# Side-chain replacements in a minibinder against a Simiduia acetyltransferase

The site on the histone acetyltransferase HPA2-like acetyltransferase from Simiduia posed a mixed chemical problem. A binder had to cover aromatic rings, accommodate both arginines and glutamates, and fit against a glycine-rich loop with few side chains to grip.

Target sequence: MQSTTIASKPMTTSPSRPKVLNHRASRTAEQLYFLFQGAYRQEARLIGVGASAYFAPLQRDAAAIRLAPSRMVGVEQGGEVIAVAELIEPSSAQSYCLIQGLAVERNHQGKGLAKRVLGAVINTYHKKGVALRVKTAVANKPAQSLYSALKFRTVDREQAHGVDILVMEYQAD

Starting sequence of the 66-residue, two-helix minibinder: SKARLEELKKQLEETHQKIDTTLALMRKAMKAKTPGAKKEFARLRKRLMALDKRQSELYAEIYAEQ

A model of the two together, with the target as the first chain:
């Protein structure tokens, strides 16, 4: 009965440094799909009424994520994406970089990964003289605390589908 | 009423648990990459959409009951 015992892998390595992900690759896009689903649903549960309509434009399958013109900055561990920020670069219509999404894999939350990803993004765009903006629901107090601790400040308020939204900004200078 | 509000909150929690389970099964199916797993993923995605709709209805009912 000495059936083959597959040698157990060592414990996972440390998380990577934040880096630009190749979301055009199917495996990466699939991982991002589940990361974004987790994050959107976590925020939706804080919002309640109106959340479905508010997040409808952000509902994307993996194929749509592969085609997204955004930049994905993330952290990997053991070949898996465990945290990501999705960025919409400045254009003629938008002078700032928009953080469209921020997600941390559920089992890796509470370990500073969001701060690590955001820190890298802040450093990159501050060096370019480009402001960063993010939108978060007023109901999402944890996200607001995170952004405030990283020196984002509220610069506008919006409402969509009955959901009150803060627009927060990290200044270029 | 308090009784109705508590029943709605119970249904909401059950719906959240079904959503979480459905997503976990979808991830498993996506990793498996077989033709049967692709059909299972599509079925689960449809279930997820129905659960999302139910969740939204429950939020509205809970809001109205408060």
């Amino acid at each position: 009965m000495q059936s083959t015992t597959i040698a157990s892998k060592p414990m996972t390595t440390s998380p990577s440094r934040p880096k630009v992900l190749n979301h055009r690759a199917s495996r990466t896009a699939e991982q991002l799909y589940f990361l974004f689903q987790g994050a959107y649903r976590q925020e939706a549960r804080l919002i309640g009424v109106g959340a479905s309509a508010y997040f409808a434009p952000l509902q994307r399958d993996a194929a749509a994520i592969r085609l997204a013109p955004s930049r994905m900055v993330g952290v990997e561990q053991g070949g898996e994406v465990i945290a990501v920020a999705e960025l919409i670069e400045p254009s003629s219509a938008q002078s700032y970089c928009l953080i469209q999404g921020l997600a941390v894999e559920r089992n890796h939350q509470g370990k500073g990964l969001a701060k690590r990803v955001l820190g890298a993004v802040i450093n990159t765009y501050h060096k370019k003289g480009v402001a960063l903006r993010v939108k978060t629901a007023v109901a999402n107090k944890p996200a607001q605390s995170l952004y405030s601790a990283l020196k984002f400040r509220t610069v506008d308020r919006e409402q969509a589908h009955g959901v009150d939204i803060l627009v927060m900004e990290y200044q270029a200078d | 009423s308090k009784a109705r509000l508590e029943e709605l909150k119970k249904q909401l929690e059950e719906t959240h648990q079904k959503i979480d389970t459905t997503l976990a099964l979808m991830r498993k199916a996506m990793k498996a990459k077989t033709p049967g797993a692709k059909k299972e993923f599509a079925r689960l995605r449809k279930r997820l959409m129905a659960l999302d709709k139910r969740q939204s209805e429950l939020y509205a009912e809970i809001y109205a009951e408060q």

All structures and effects on binding were computed, and none was measured. Each variant was compared with the parent sequence, meaning the best design up to that point.

## 1. L48D/S56N/Y59T

L48D/S56N/Y59T, in the binder's second helix, was predicted to impair binding severely. Leu48 had rested against target Arg41, whereas Asp48 formed a salt bridge with it. Asn56 remained marginal, and Thr59 still met target Gly48 and Val49. Lost nonpolar surface may have outweighed the new charge pair, but no replacement could be blamed individually.

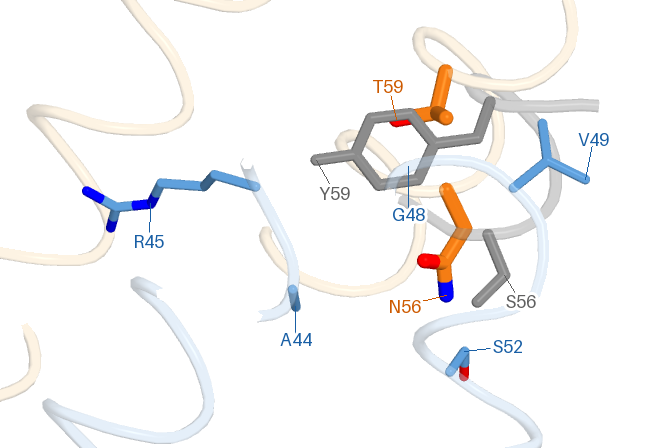
Y59T and S56N near target Gly48, Val49 and Ser52, with old side chains in gray, new ones in orange and target residues in blue. These views use one predicted model apiece and draw its polar contacts as dashes; the text follows the consensus of the predictions, so the two can differ.

## 2. R45H/Y59K

With R45H/Y59K, the modelled interaction got weaker. Binder position 45 made no lasting contact in either form. Lys59 hydrogen-bonded to the backbone of target Ala44 and stayed against Gly48, but lost the tyrosine's contact with Val49. A positive charge may sit poorly near the target's arginines.

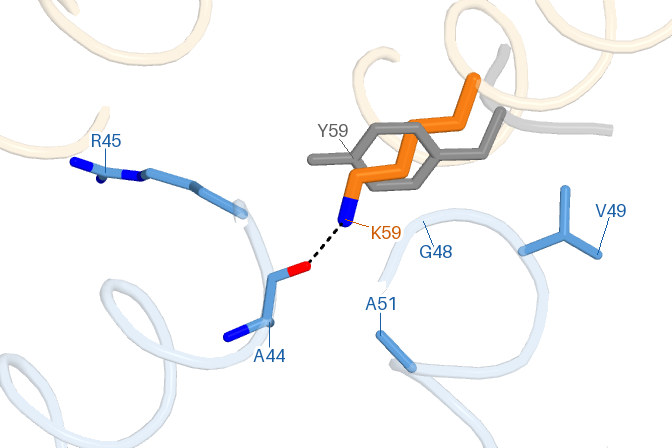
Y59K beside target Ala44, Gly48 and Val49.

## 3. R45K

R45K was predicted to improve binding, and this variant became the parent sequence. Neither arginine nor lysine at this second-helix position engaged the target consistently, so the contacts did not explain the gain.

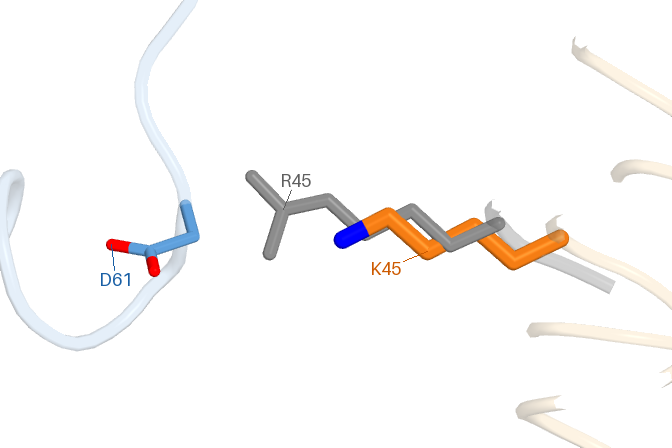
R45K with target Asp61.

## 4. R27K/K45H/Y63D

The modelled interaction got stronger with R27K/K45H/Y63D, and all three replacements were carried forward. In the first helix, Lys27 stayed against target Phe34 but lacked the salt bridge that Arg27 had made with target Glu105. His45 grazed target Tyr33, and Asp63 met target Val49 as the tyrosine had. A lower net charge might suit this arginine-bearing site, although the source of the gain remained unresolved.

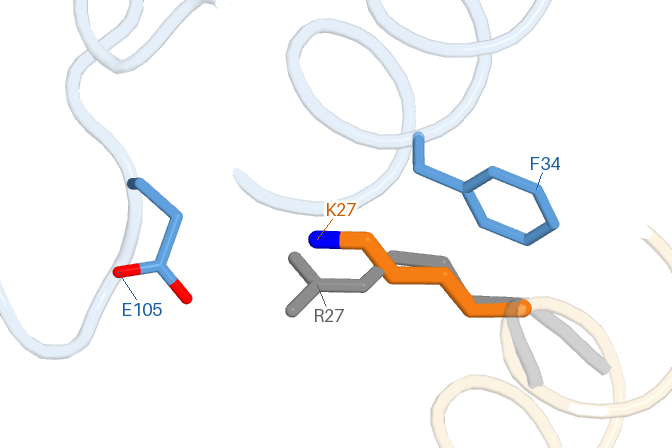
R27K near target Phe34 and Glu105.

## 5. M26R/K27R/Q55E

M26R/K27R/Q55E was predicted to diminish binding. Met26 in the first helix had covered target Phe34, while Arg26 lay against target Tyr33 and hydrogen-bonded to it. Arg27 kept the Phe34 contact, and Glu55 bonded to the backbone of target Ala51. Binder Asp20 lost its salt bridge to target Arg106. New hydrogen bonds were thus no guarantee of a better variant.

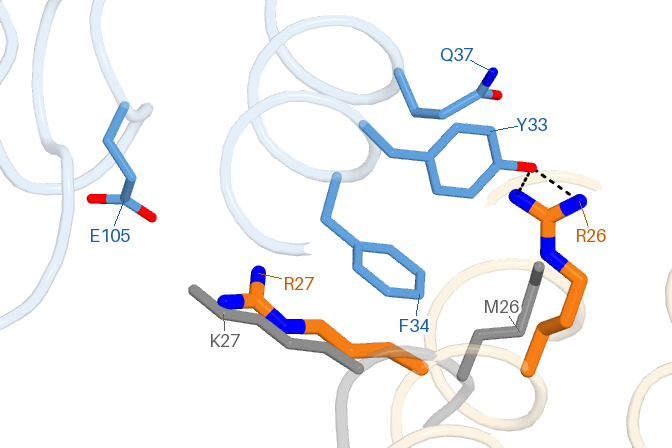
M26R and K27R beside target Tyr33, Phe34 and Gln37.

## 6. I19Q

I19Q left predicted binding about the same, so the parent sequence stayed. Ile19, in the first helix, had leaned on target Arg41, whereas Gln19 hydrogen-bonded to target Arg45. Binder His16 also gained a backbone hydrogen bond with that arginine. These polar contacts may have roughly repaid the lost nonpolar one.

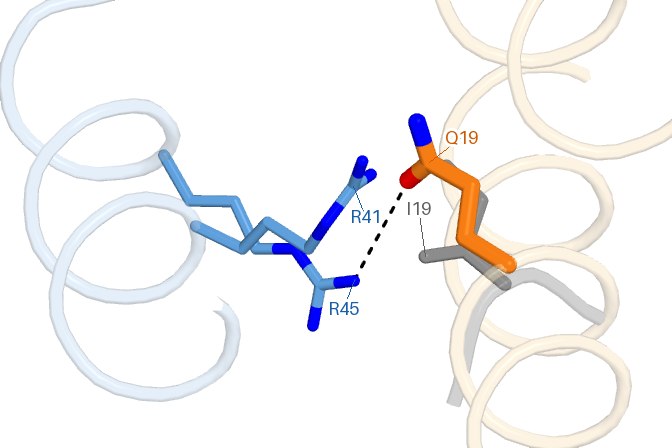
I19Q with target Arg41 and Arg45.

## 7. M26G/M30V

The modelled interaction hardly changed with M26G/M30V, which was not kept. Gly26 only brushed target Phe34, and Val30 touched that ring but no longer reached target Glu30. Meanwhile, binder Leu23 gained contact with Phe34, and binder Phe41 with target Tyr33 and Phe34. These neighbours plausibly compensated for the missing methionines.

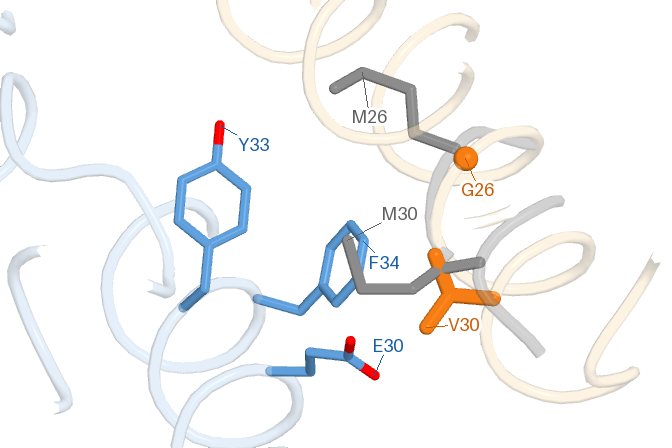
M26G and M30V near target Glu30, Tyr33 and Phe34.

## 8. M26I

M26I was predicted to diminish binding sharply. Ile26 lay against target Tyr33 instead of Phe34. Isoleucine branches close to the backbone, so it may have been unable either to reach Phe34 like flexible methionine or to leave room for neighbours like glycine.

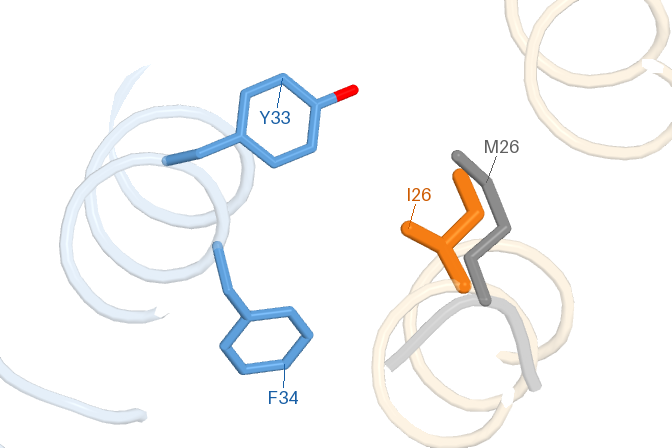
M26I beside target Tyr33 and Phe34.

## 9. I19Y

I19Y made the modelled interaction much weaker. Tyr19 still touched target Arg41 and added a hydrogen bond to target Gln37. However, Arg41 lost both its contact with binder Leu48 and its salt bridge with binder Asp52. The bulky ring probably disturbed an arrangement that isoleucine and glutamine could both accommodate.

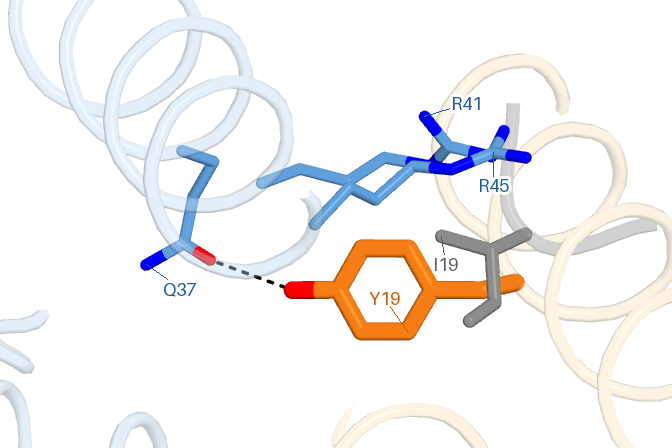
I19Y among target Gln37, Arg41 and Arg45.

## 10. M30K

M30K, late in the first helix, was predicted to impair binding. Like methionine, Lys30 lay against target Glu30 and Phe34, and it formed no salt bridge with the glutamate. Partly burying a charge without a partner could account for the loss.

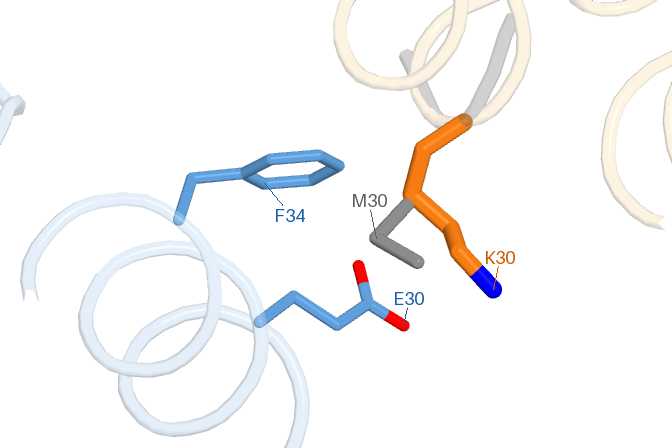
M30K next to target Glu30 and Phe34.

## 11. Q55E/A60Y

Q55E/A60Y, in the second helix, was predicted to boost binding and entered the parent sequence. Gln55 had only skimmed target Arg45, whereas Glu55 hydrogen-bonded to the backbone of target Ala51. Carboxylates suit the free amide groups at the start of a helix, where Ala51 sat. Tyr60 found no stable partner, and binder Asp20 lost its salt bridge to target Arg106. Glu55 offered a plausible explanation, but its effect was not isolated.

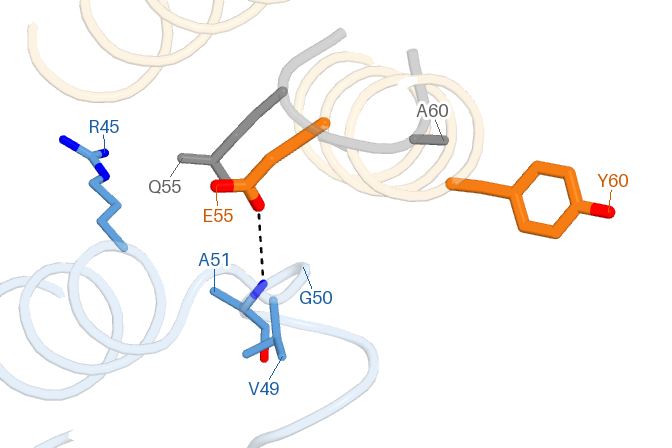
Q55E and A60Y near target Arg45, Val49 and Ala51.

## 12. M30L/E55M

With M30L/E55M, the modelled interaction got far weaker. Leu30 preserved the contacts with target Glu30 and Phe34, but Met55 lost the hydrogen bond to target Ala51. Binder Ile19 also parted from target Arg41, and binder Met26 from target Tyr33. Losing the backbone anchor may have loosened the interface, though leucine could have contributed.

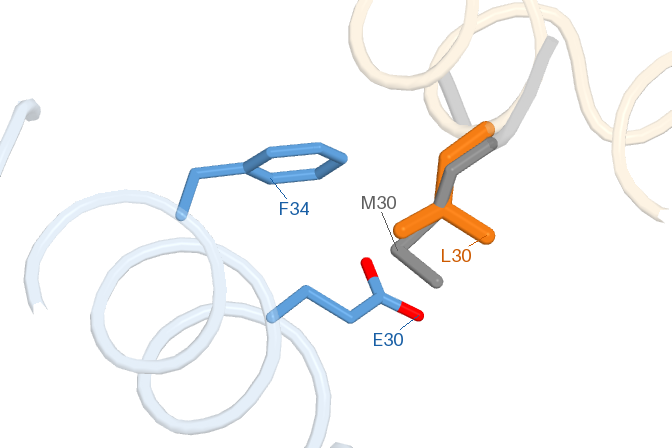
M30L beside target Glu30 and Phe34.

## 13. K27R/A37G

K27R/A37G had little predicted effect on binding and was not adopted. Arg27 remained against target Phe34 and added a salt bridge to target Glu80, while position 37 in the second helix stayed out of contact. Salt bridges often yield little because water competes for both charges.

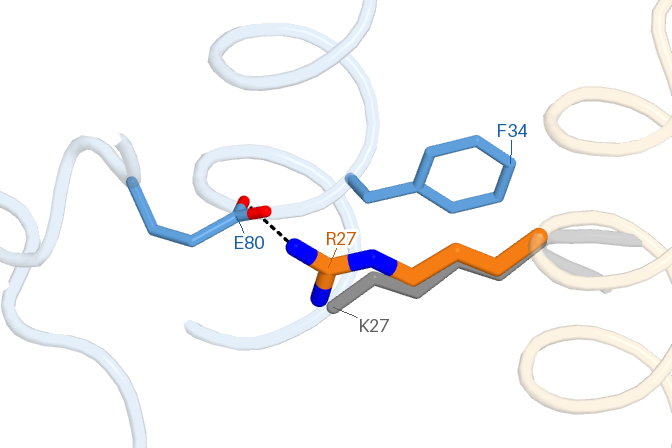
K27R with target Phe34 and Glu80.

## 14. Y59N

Y59N left the modelled interaction essentially unchanged, and tyrosine was retained. Tyr59 had stretched across target Gly48, Val49 and Gly50, while Asn59 touched only Val49. This suggested that the ring was dispensable, and that its removal alone was unlikely to explain variants 1 and 2.

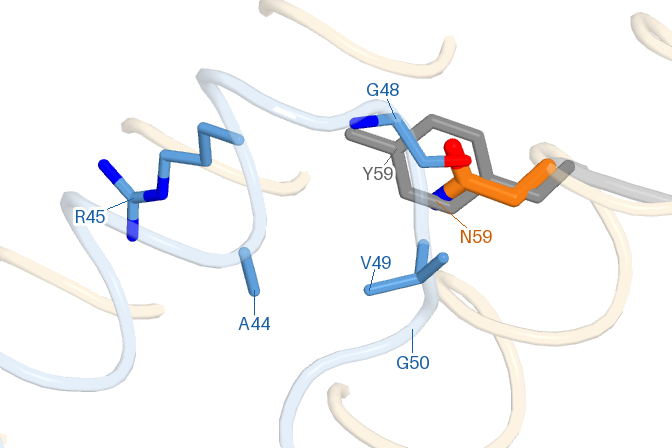
Y59N at target Gly48, Val49 and Gly50.

## 15. H16Q/I19Y/M26F

H16Q/I19Y/M26F was predicted to impair binding greatly. In the parent sequence, His16 met target Arg45, Ile19 met target Arg41, and Met26 met target Tyr33 and Phe34. The variant could not be placed reliably on the target, so its contacts were unknown. I19Y was a reasonable suspect, given its earlier result alone.

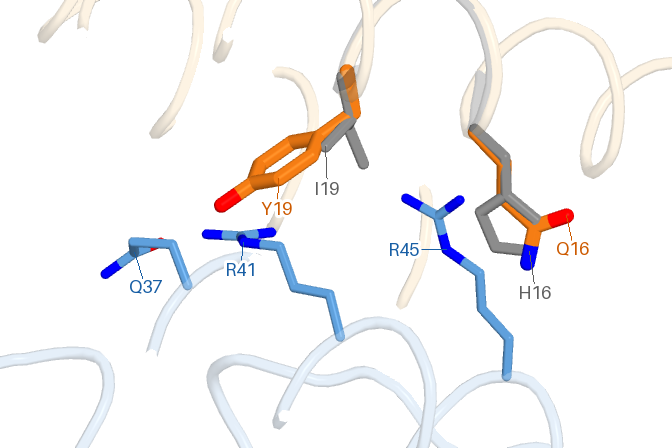
I19Y and H16Q near target Gln37, Arg41 and Arg45, with the variant laid onto the earlier design's pose.

## 16. K27L/H45I

K27L/H45I weakened the modelled interaction substantially. Leu27 still touched target Phe34, and Ile45 settled against target Tyr33, which histidine had only grazed. Elsewhere, binder Asp20 regained target Arg106, but binder Lys33 lost its salt bridge to target Glu30 and binder Leu23 left target Gln37. The added hydrophobic groups may have shifted the binder unfavorably.

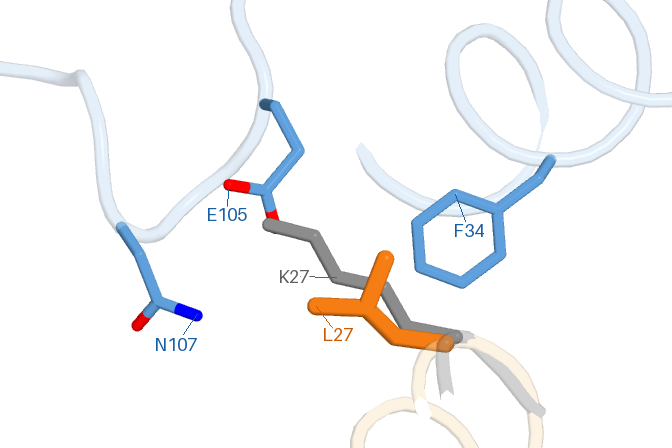
K27L near target Phe34, Glu105 and Asn107, with the old binder laid onto the new pose.

## 17. H16E

H16E, in the first helix, was predicted to diminish binding. Glu16 still lay against target Arg45. Binder Glu55 now formed a salt bridge with that arginine and gave up its bond to target Ala51, while binder Met26 lost target Tyr33. New charge pairs here and elsewhere apparently failed to offset those losses.

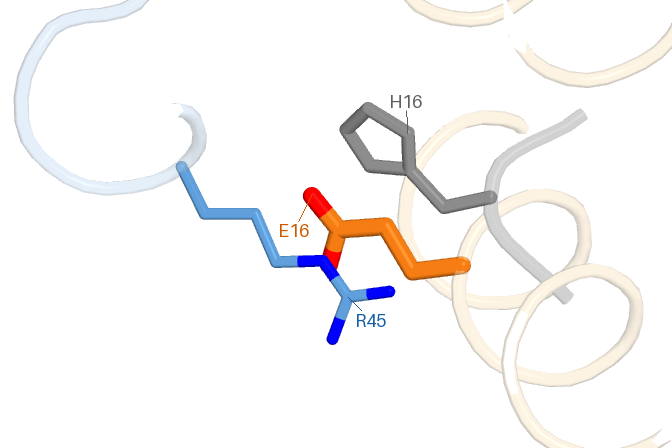
H16E beside target Arg45.

## What this target wants from a binder

The best design was variant 11, which differed from the start by R27K/R45H/Q55E/A60Y/Y63D. Its predicted binding was far better, and its interface was modelled with confidence.

Final sequence: SKARLEELKKQLEETHQKIDTTLALMKKAMKAKTPGAKKEFARLHKRLMALDKRESELYYEIDAEQ

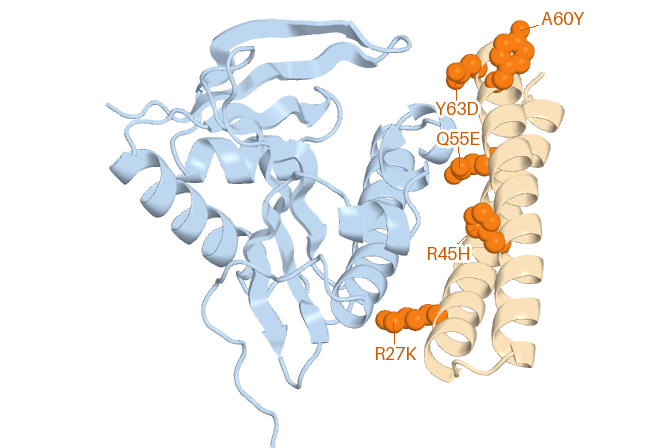
The whole final complex, with the target in pale blue, the binder in pale orange and side chains that differ from the start as orange spheres.

Along the binder's first helix, the predictions favored flexible, nonpolar methionines at positions 26 and 30 over the target's Tyr33 and Phe34 patch, with lysine or arginine at 27. Position 19 suited a medium-sized isoleucine or glutamine near the target's arginines, and position 16 suited histidine better than glutamate. Binder Asp20, Lys33 and Asp52 supplied opposite charges for target Arg45, Glu30 and Arg41, respectively.

On the second helix, the favored design offered Glu55 as a hydrogen-bond acceptor for the backbone of target Ala51, while position 59 accepted tyrosine or asparagine against the target's loop.

The predictions argued against tyrosine at binder position 19, isoleucine at 26 and lysine at 30, and against making 27 and 45 hydrophobic together. Overall, they favored keeping the existing fit, since an added salt bridge or hydrogen bond often came with losses elsewhere.